Scientist: The target is the probable Fe(2+)-trafficking protein from Pseudomonadota: MSRTVFCRKHQQELEGLERPPFPGPAGEDVFNNISRQAWDEWTAHQTRLINEKRLNTMDKEARKYLTEQRTKFLSGDDYDKAEGYVPEKN

The starting nanobody, numbered sequentially along its chain, is: QVQLVESGGGLVQPGRSLRLSCAASGYTLSGNIVAWYRQAPGKQRELVASILNPGNTNYADSVKGRFTISRDNGKNTVYLQMNSLKPEDTAVYYCNVIFSDYWGQGTQVTVSS

Predicted complex (target, then binder):
Amino acid sequence: MSRTVFCRKHQQELEGLERPPFPGPAGEDVFNNISRQAWDEWTAHQTRLINEKRLNTMDKEARKYLTEQRTKFLSGDDYDKAEGYVPEKN
Amino acid sequence: QVQLVESGGGLVQPGRSLRLSCAASGYTLSGNIVAWYRQAPGKQRELVASILNPGNTNYADSVKGRFTISRDNGKNTVYLQMNSLKPEDTAVYYCNVIFSDYWGQGTQVTVSS
């Protein structure tokens, strides 16, 4: 059975990741507090940001930007909802 | 229990090739931007190549055209194919996700006659 977490992004119990998505305190925070769904949404958004802004990940400023965007996206402060997403409370 | 294990390094003559592997255990590389770095003696660690997916790779100018980064998400592994090696490529090579300060032991590459 897959594990569940209370997803900070979606504010509900959802399937969690099986493992932290990267090591260290930030990765453990995601593992404990972010659902698989929210993480997958972030990785798709990250791809769109890189493509639309033509970011070069060798560039330190691009990496800083992506880190900041990840934090905002996963924090629950992001008001932009994906078109096909329906919050559980609906 | 979280580990990155780099392998495939060695001593080779200039002009030869090596293929490095980076396997992660305890966490999943897919969905992350993964990179290879290198650190020569007395120098700062520098970023060599990065990959988001097969269509989105980037390289340092010093290795462009000679090195190729790739990934196999099914094996939770990232590779660095290093062709036309030069003495200047001598370094310890590390892989990591580009936002992490957590490092493995690296794999030594030495290019020397």
């Amino acid at each position: 059975m897959s594990r569940t977490v209370f997803c900070r992004k979606h504010q509900q119990e959802l399937e969690g990741l099986e493992r932290p998505p990267f090591p260290g305190p930030a990765g453990e925070d995601v593992f404990n507090n972010i659902s698989r769904q929210a993480w997958d949404e972030w990785t798709a958004h990250q791809t769109r940001l890189i493509n639309e802004k033509r970011l070069n990940t060798m560039d330190k400023e691009a990496r800083k930007y992506l880190t900041e965007q990840r934090t905002k996206f996963l924090s629950g402060d992001d008001y932009d909802k994906a078109e096909g997403y329906v919050p559980e409370k609906n | 229990q979280v580990q990155l294990v780099e392998s495939g390094g060695g001593l080779v003559q200039p002009g030869r090739s090596l293929r490095l592997s980076c396997a992660a255990s305890g966490y999943t590389l897919s969905g992350n931007i993964v990179a290879w770095y290198r650190q020569a003696p007395g120098k700062q660690r520098e970023l060599v190549a990065s990959i988001l997916n097969p269509g989105n790779t980037n390289y340092a100018d010093s290795v462009k055209g000679r090195f190729t980064i790739s990934r196999d998400n099914g094996k939770n592994t990232v590779y660095l194919q290093m062709n036309s090696l030069k003495p200047e490529d001598t370094a310890v090579y590390y892989c990591n996700v580009i936002f992490s300060d957590y490092w493995g032991q690296g794999t030594q590459v030495t290019v020397s006659s």

Colleague: Every structure and outcome here is a model's prediction, and none is a laboratory measurement.

Scientist: What do Y27N, S30K and I33T do together in the binder's CDR1?

Colleague: Y27 lies against target P20, P21, F22 and P23, S30 grazes target W39, and I33 contacts target Q46, I50 and T57. Predicted affinity falls sharply, so the starting design remains our template. No reliable pose emerges. Losing hydrophobic contact may contribute, but the three effects cannot be separated.

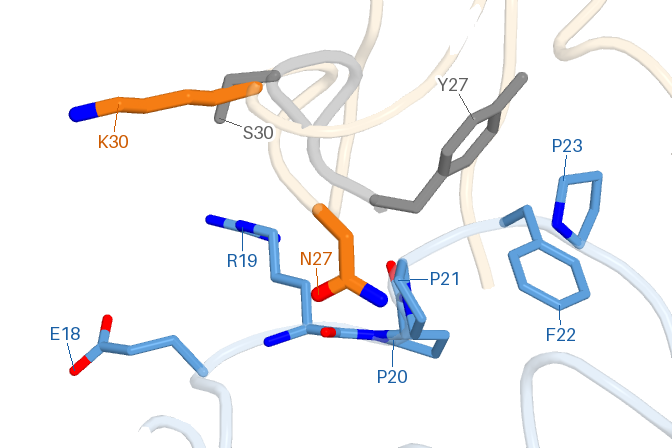
Y27N and S30K are overlaid on the earlier pose near target P20 to P23, with old side chains gray, new ones orange and target residues blue. The close-ups each come from a single predicted structure, whose polar contacts are dashed; only those that persist from model to model count as bonds in the text.

Scientist: In CDR3, S100 rests against target P23. How does S100T fare?

Colleague: It is far inferior by the score, and the binder cannot be placed with confidence. There may be too little room for threonine's extra methyl group.

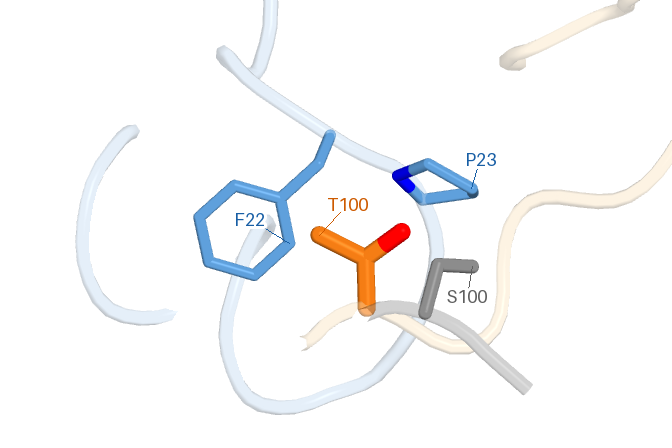
S100T is overlaid on the earlier pose beside target F22 and P23.

Scientist: What about combining Y27S and G31N in CDR1 with I98E in CDR3?

Colleague: Y27 covers the target's proline-rich loop, G31 skims target W39, T43 and Q46, and I98 contacts target R63. Predicted affinity rises, and this design becomes the template. S27 only brushes the loop, while N31 settles against target T43. E98 contacts target F22, hydrogen-bonds to Q46 and forms a salt bridge with R70. Elsewhere, binder V2 gains target P20, F99 replaces I33 against target T57, and S100 moves from target P23 to F22. The new polar contacts may help, but no single substitution can take the credit.

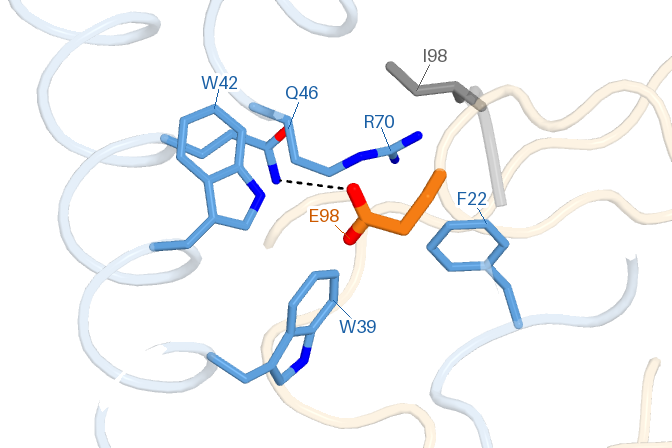
I98E is shown among target F22, W39, W42, Q46 and R70.

Scientist: G55 in CDR2 has no lasting contact with the target. What happens with G55A?

Colleague: The design is about level by the score, and the template stays. Alanine makes no consistent contact either, which probably explains the indifference.

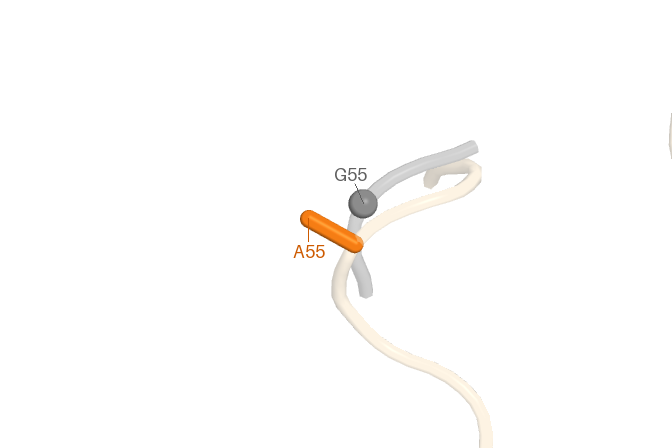
G55A is shown with no target residue near enough to draw.

Scientist: And E98N, at the binder glutamate that meets target F22, Q46 and R70?

Colleague: That design is superior by the score and becomes the template. N98 only grazes target F22, W39, T67 and R70. However, binder S27 now hydrogen-bonds to the backbone of target P20 and P21, and binder V97 gains P23. The shorter, neutral side chain may let the binder sit better on that loop, outweighing the lost salt bridge.

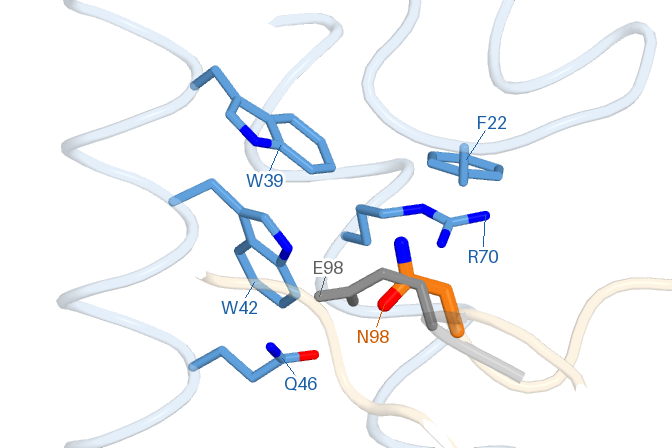
E98N is shown near target F22, W39, Q46 and R70.

Scientist: How does a design with I33V, Y59E and F99L compare, with a substitution in each CDR?

Colleague: I33 contacts target Q46, Y59 brushes target M58, and F99 lies against target T57 and R63. Predicted affinity falls steeply, with no dependable pose to inspect. Shrinking two hydrophobic side chains may loosen the packing, though the added charge could also matter.

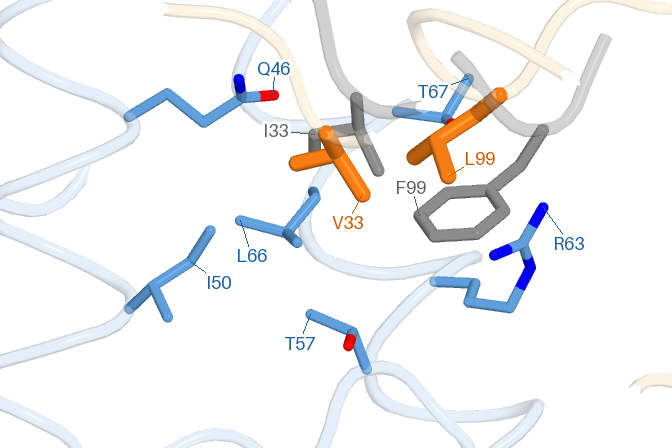
F99L and I33V are shown with target Q46, I50, T57 and R63.

Scientist: N32 in CDR1 hydrogen-bonds to the backbone of target P21. What does N32L do?

Colleague: By the score, it is far inferior. L32 makes only glancing contact with target P21 and W39, and binder V97 loses target P23. Leucine's side chain cannot donate a hydrogen bond, which is the likely problem.

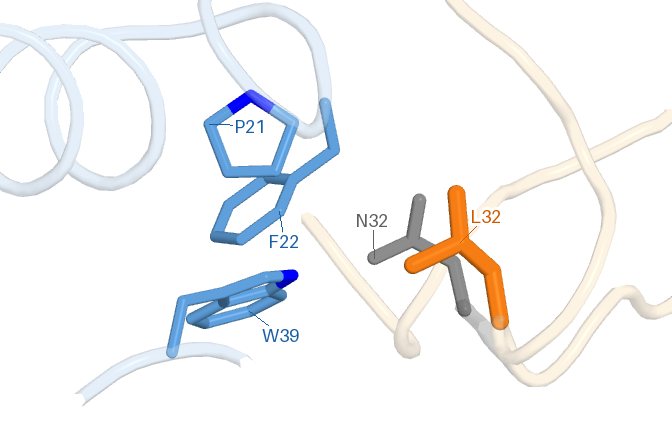
N32L is shown beside target P21, F22 and W39.

Scientist: In CDR2, N58 hydrogen-bonds to target T57 and touches target M58. What about N58W?

Colleague: Predicted affinity rises, and W58 joins the template. The tryptophan spreads across target I50, N56, T57 and M58 and hydrogen-bonds to the backbone of target L55. Its broad ring probably suits this partly hydrophobic patch while still offering a hydrogen-bond donor.

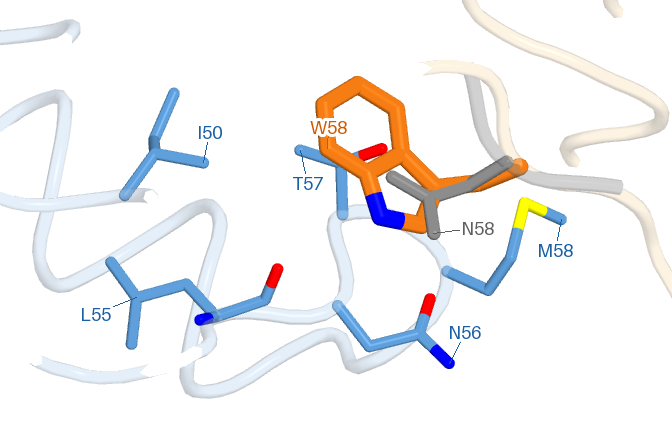
N58W is shown with target I50 and L55 to M58.

Scientist: Suppose the binder takes W58R, Y59L and N98E together?

Colleague: W58 covers that patch, Y59 skims target M58, and N98 lightly touches target F22, W39 and R70. This design is far inferior by the score. R58 keeps only target M58, which L59 still just brushes. E98 forms a salt bridge with target R63, and binder L52 gains target I50. Those gains apparently cannot offset the lost tryptophan contacts, though the other substitutions may cost something too.

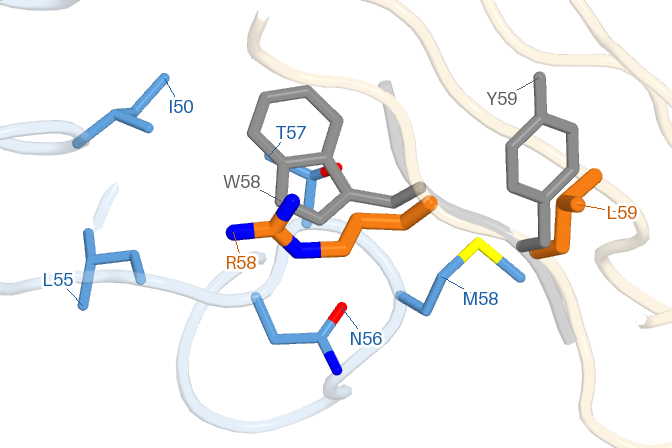
W58R and Y59L are shown near target I50 and L55 to M58.

Scientist: What does N98E do alone, given that N98 makes only those light contacts?

Colleague: Predicted affinity falls a long way, even though E98 contacts target F22 and hydrogen-bonds to Q46. The contacts do not explain the drop. One possibility is that partly burying a charge here costs more than its interactions repay.

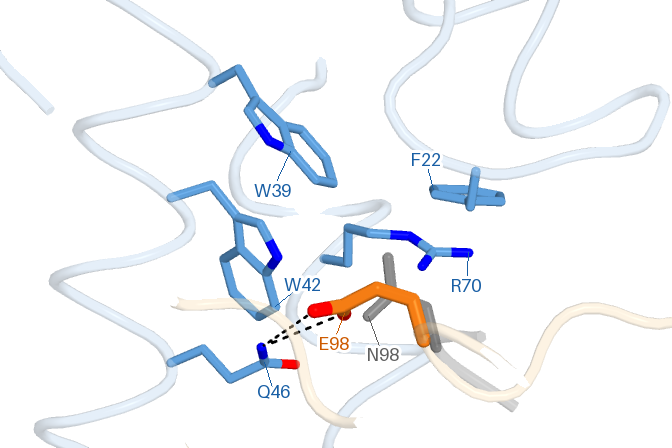
N98E is shown among target F22, W39, Q46 and R70.

Scientist: And T57I in the binder's CDR2, together with W58R and N98E?

Colleague: Binder T57 has no stable contact, W58 spans target I50 and L55 to M58, and N98 grazes target F22, W39 and R70. The result is far inferior by the score. I57 finds no steady partner, R58 contacts only target N56 and M58, and E98 scarcely reaches target R70. Reduced coverage and the glutamate probably both contribute.

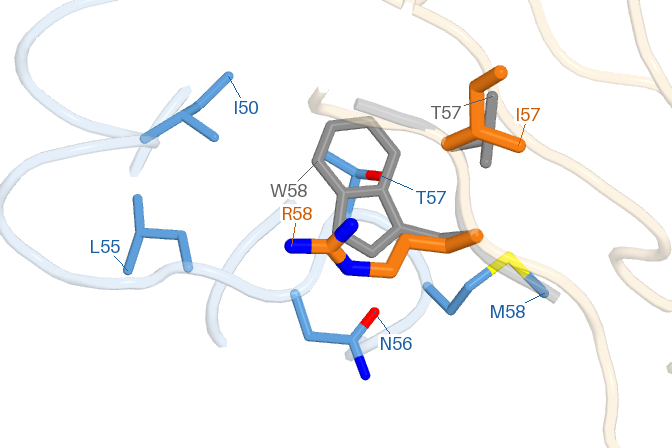
Binder W58R and T57I are shown near target I50 and L55 to M58.

Scientist: How about G55A, Y59L and N98E?

Colleague: G55 has no steady partner, Y59 brushes target M58, and N98 has the same faint contacts. Predicted affinity falls. A55 and L59 change little at the interface, while E98 meets target F22 and forms a salt bridge with R70. Glutamate is the likeliest cause, but the contacts leave it uncertain why the loss is milder than with N98E alone.

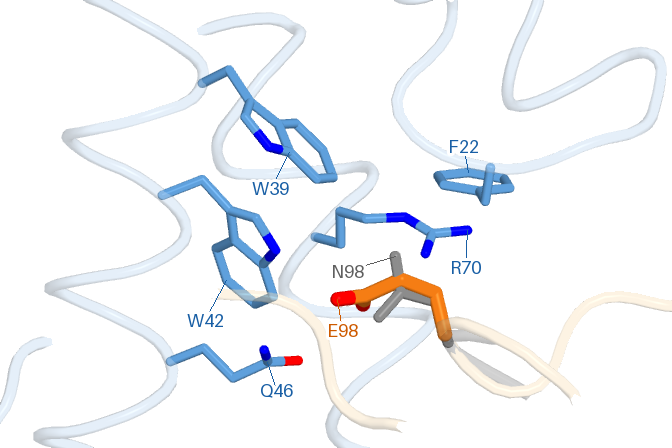
N98E is shown with target F22, W42, Q46 and R70.

Scientist: On the W58 template, binder N32 still bonds to the backbone of target P21. How does N32L fare here?

Colleague: It is again far inferior by the score. L32 only grazes target W39, and the pose shifts. In the binder's framework, V2 loses target P20 and P23, and L47 loses target R63. This suggests that the asparagine's hydrogen bond helps orient the whole binder.

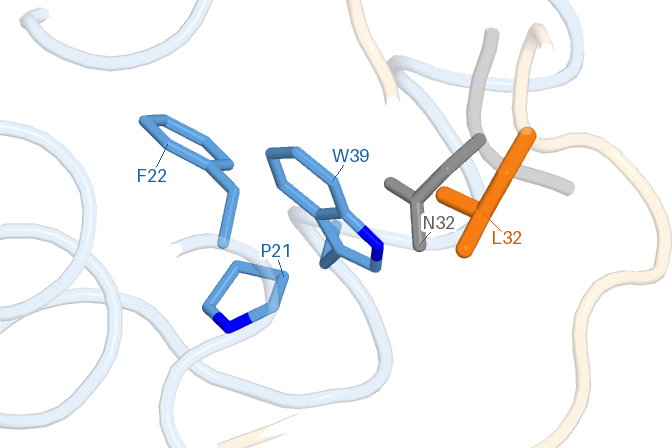
N32L is shown near target P21, F22 and W39.

Scientist: Y102 in CDR3 lies against target P23 and G24. What follows from Y102L?

Colleague: Predicted affinity falls sharply. L102 touches the same residues, so the contacts alone offer no explanation.

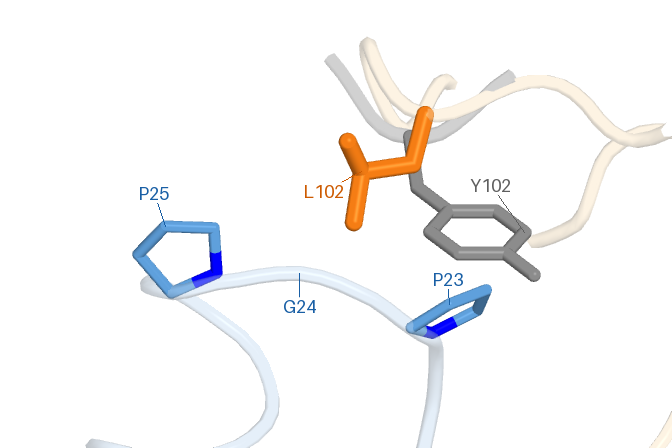
Y102L is shown beside target P23, G24 and P25.

Scientist: And if that same tyrosine on target P23 and G24 takes the substitution Y102T?

Colleague: Predicted affinity is essentially unchanged, and the template keeps Y102. T102 touches only target P23. Binder N98 gains a backbone-mediated hydrogen bond with target R70, S100 bonds to the backbone of target P23, and F99 trades target T57 for L66. These adjustments may compensate for the missing ring, so an aromatic side chain does not seem essential.

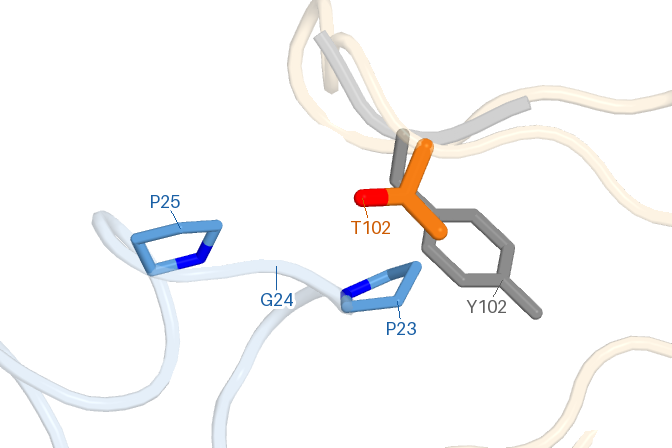
Y102T is shown beside target P23, G24 and P25.

Scientist: V97 in CDR3 sits against target F22 and P23. What does V97I do?

Colleague: The design is far inferior by the score. I97 keeps target F22 but loses P23, perhaps because the extra carbon disturbs a close fit.

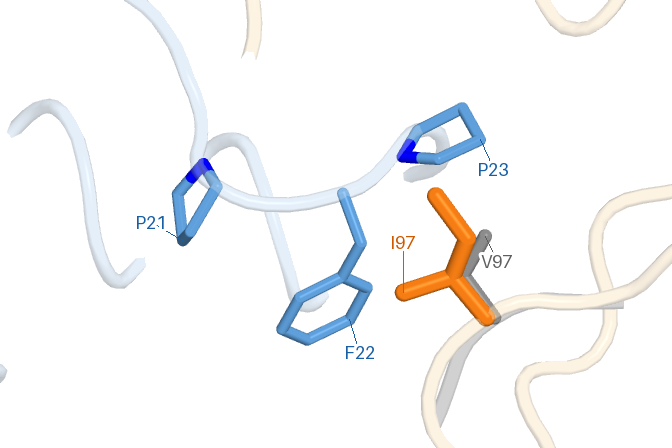
V97I is shown with target P21, F22 and P23.

Scientist: Which design is best overall?

Colleague: The template carrying Y27S, G31N, N58W and I98N is far superior to the start by the score, with moderate confidence in its predicted interface. Its sequence is: QVQLVESGGGLVQPGRSLRLSCAASGSTLSNNIVAWYRQAPGKQRELVASILNPGNTWYADSVKGRFTISRDNGKNTVYLQMNSLKPEDTAVYYCNVNFSDYWGQGTQVTVSS

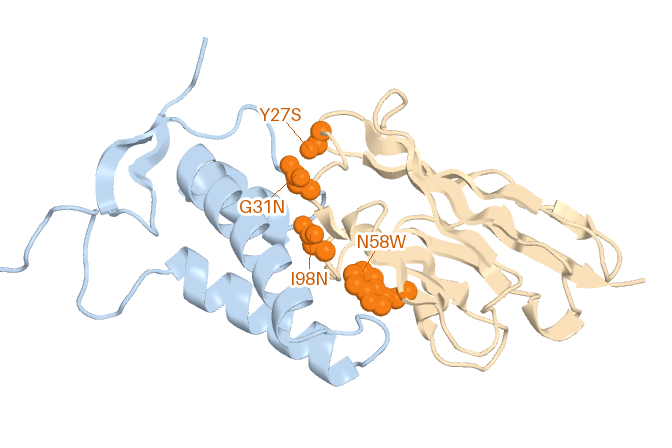
The whole complex shows the target in pale blue and the binder in pale orange, with side chains that differ from the start as orange spheres.

Scientist: What does this target want from a binder?

Colleague: The predictions favor a close fit to two target loops. At target P20 to G24, they favor small polar side chains that bond to the backbone, binder S27 and N32, with packing from V2, V97, S100 and Y102. At target L55 to M58 and nearby I50, they favor the broad ring of binder W58, supported by L47, S50 and F99. Between the loops, binder N31, I33 and L52 contact helical target residues T43, Q46 and T47, though their separate contributions are untested.

At binder position 98, neutral asparagine is favored over glutamate, even where glutamate makes a salt bridge. The predictions argue against leucine at 32, extra bulk at 97 or 100, and leucine at 102, where threonine is tolerated. Arginine at 58 and smaller residues at 33 and 99 also look unpromising, but they appear only alongside other substitutions.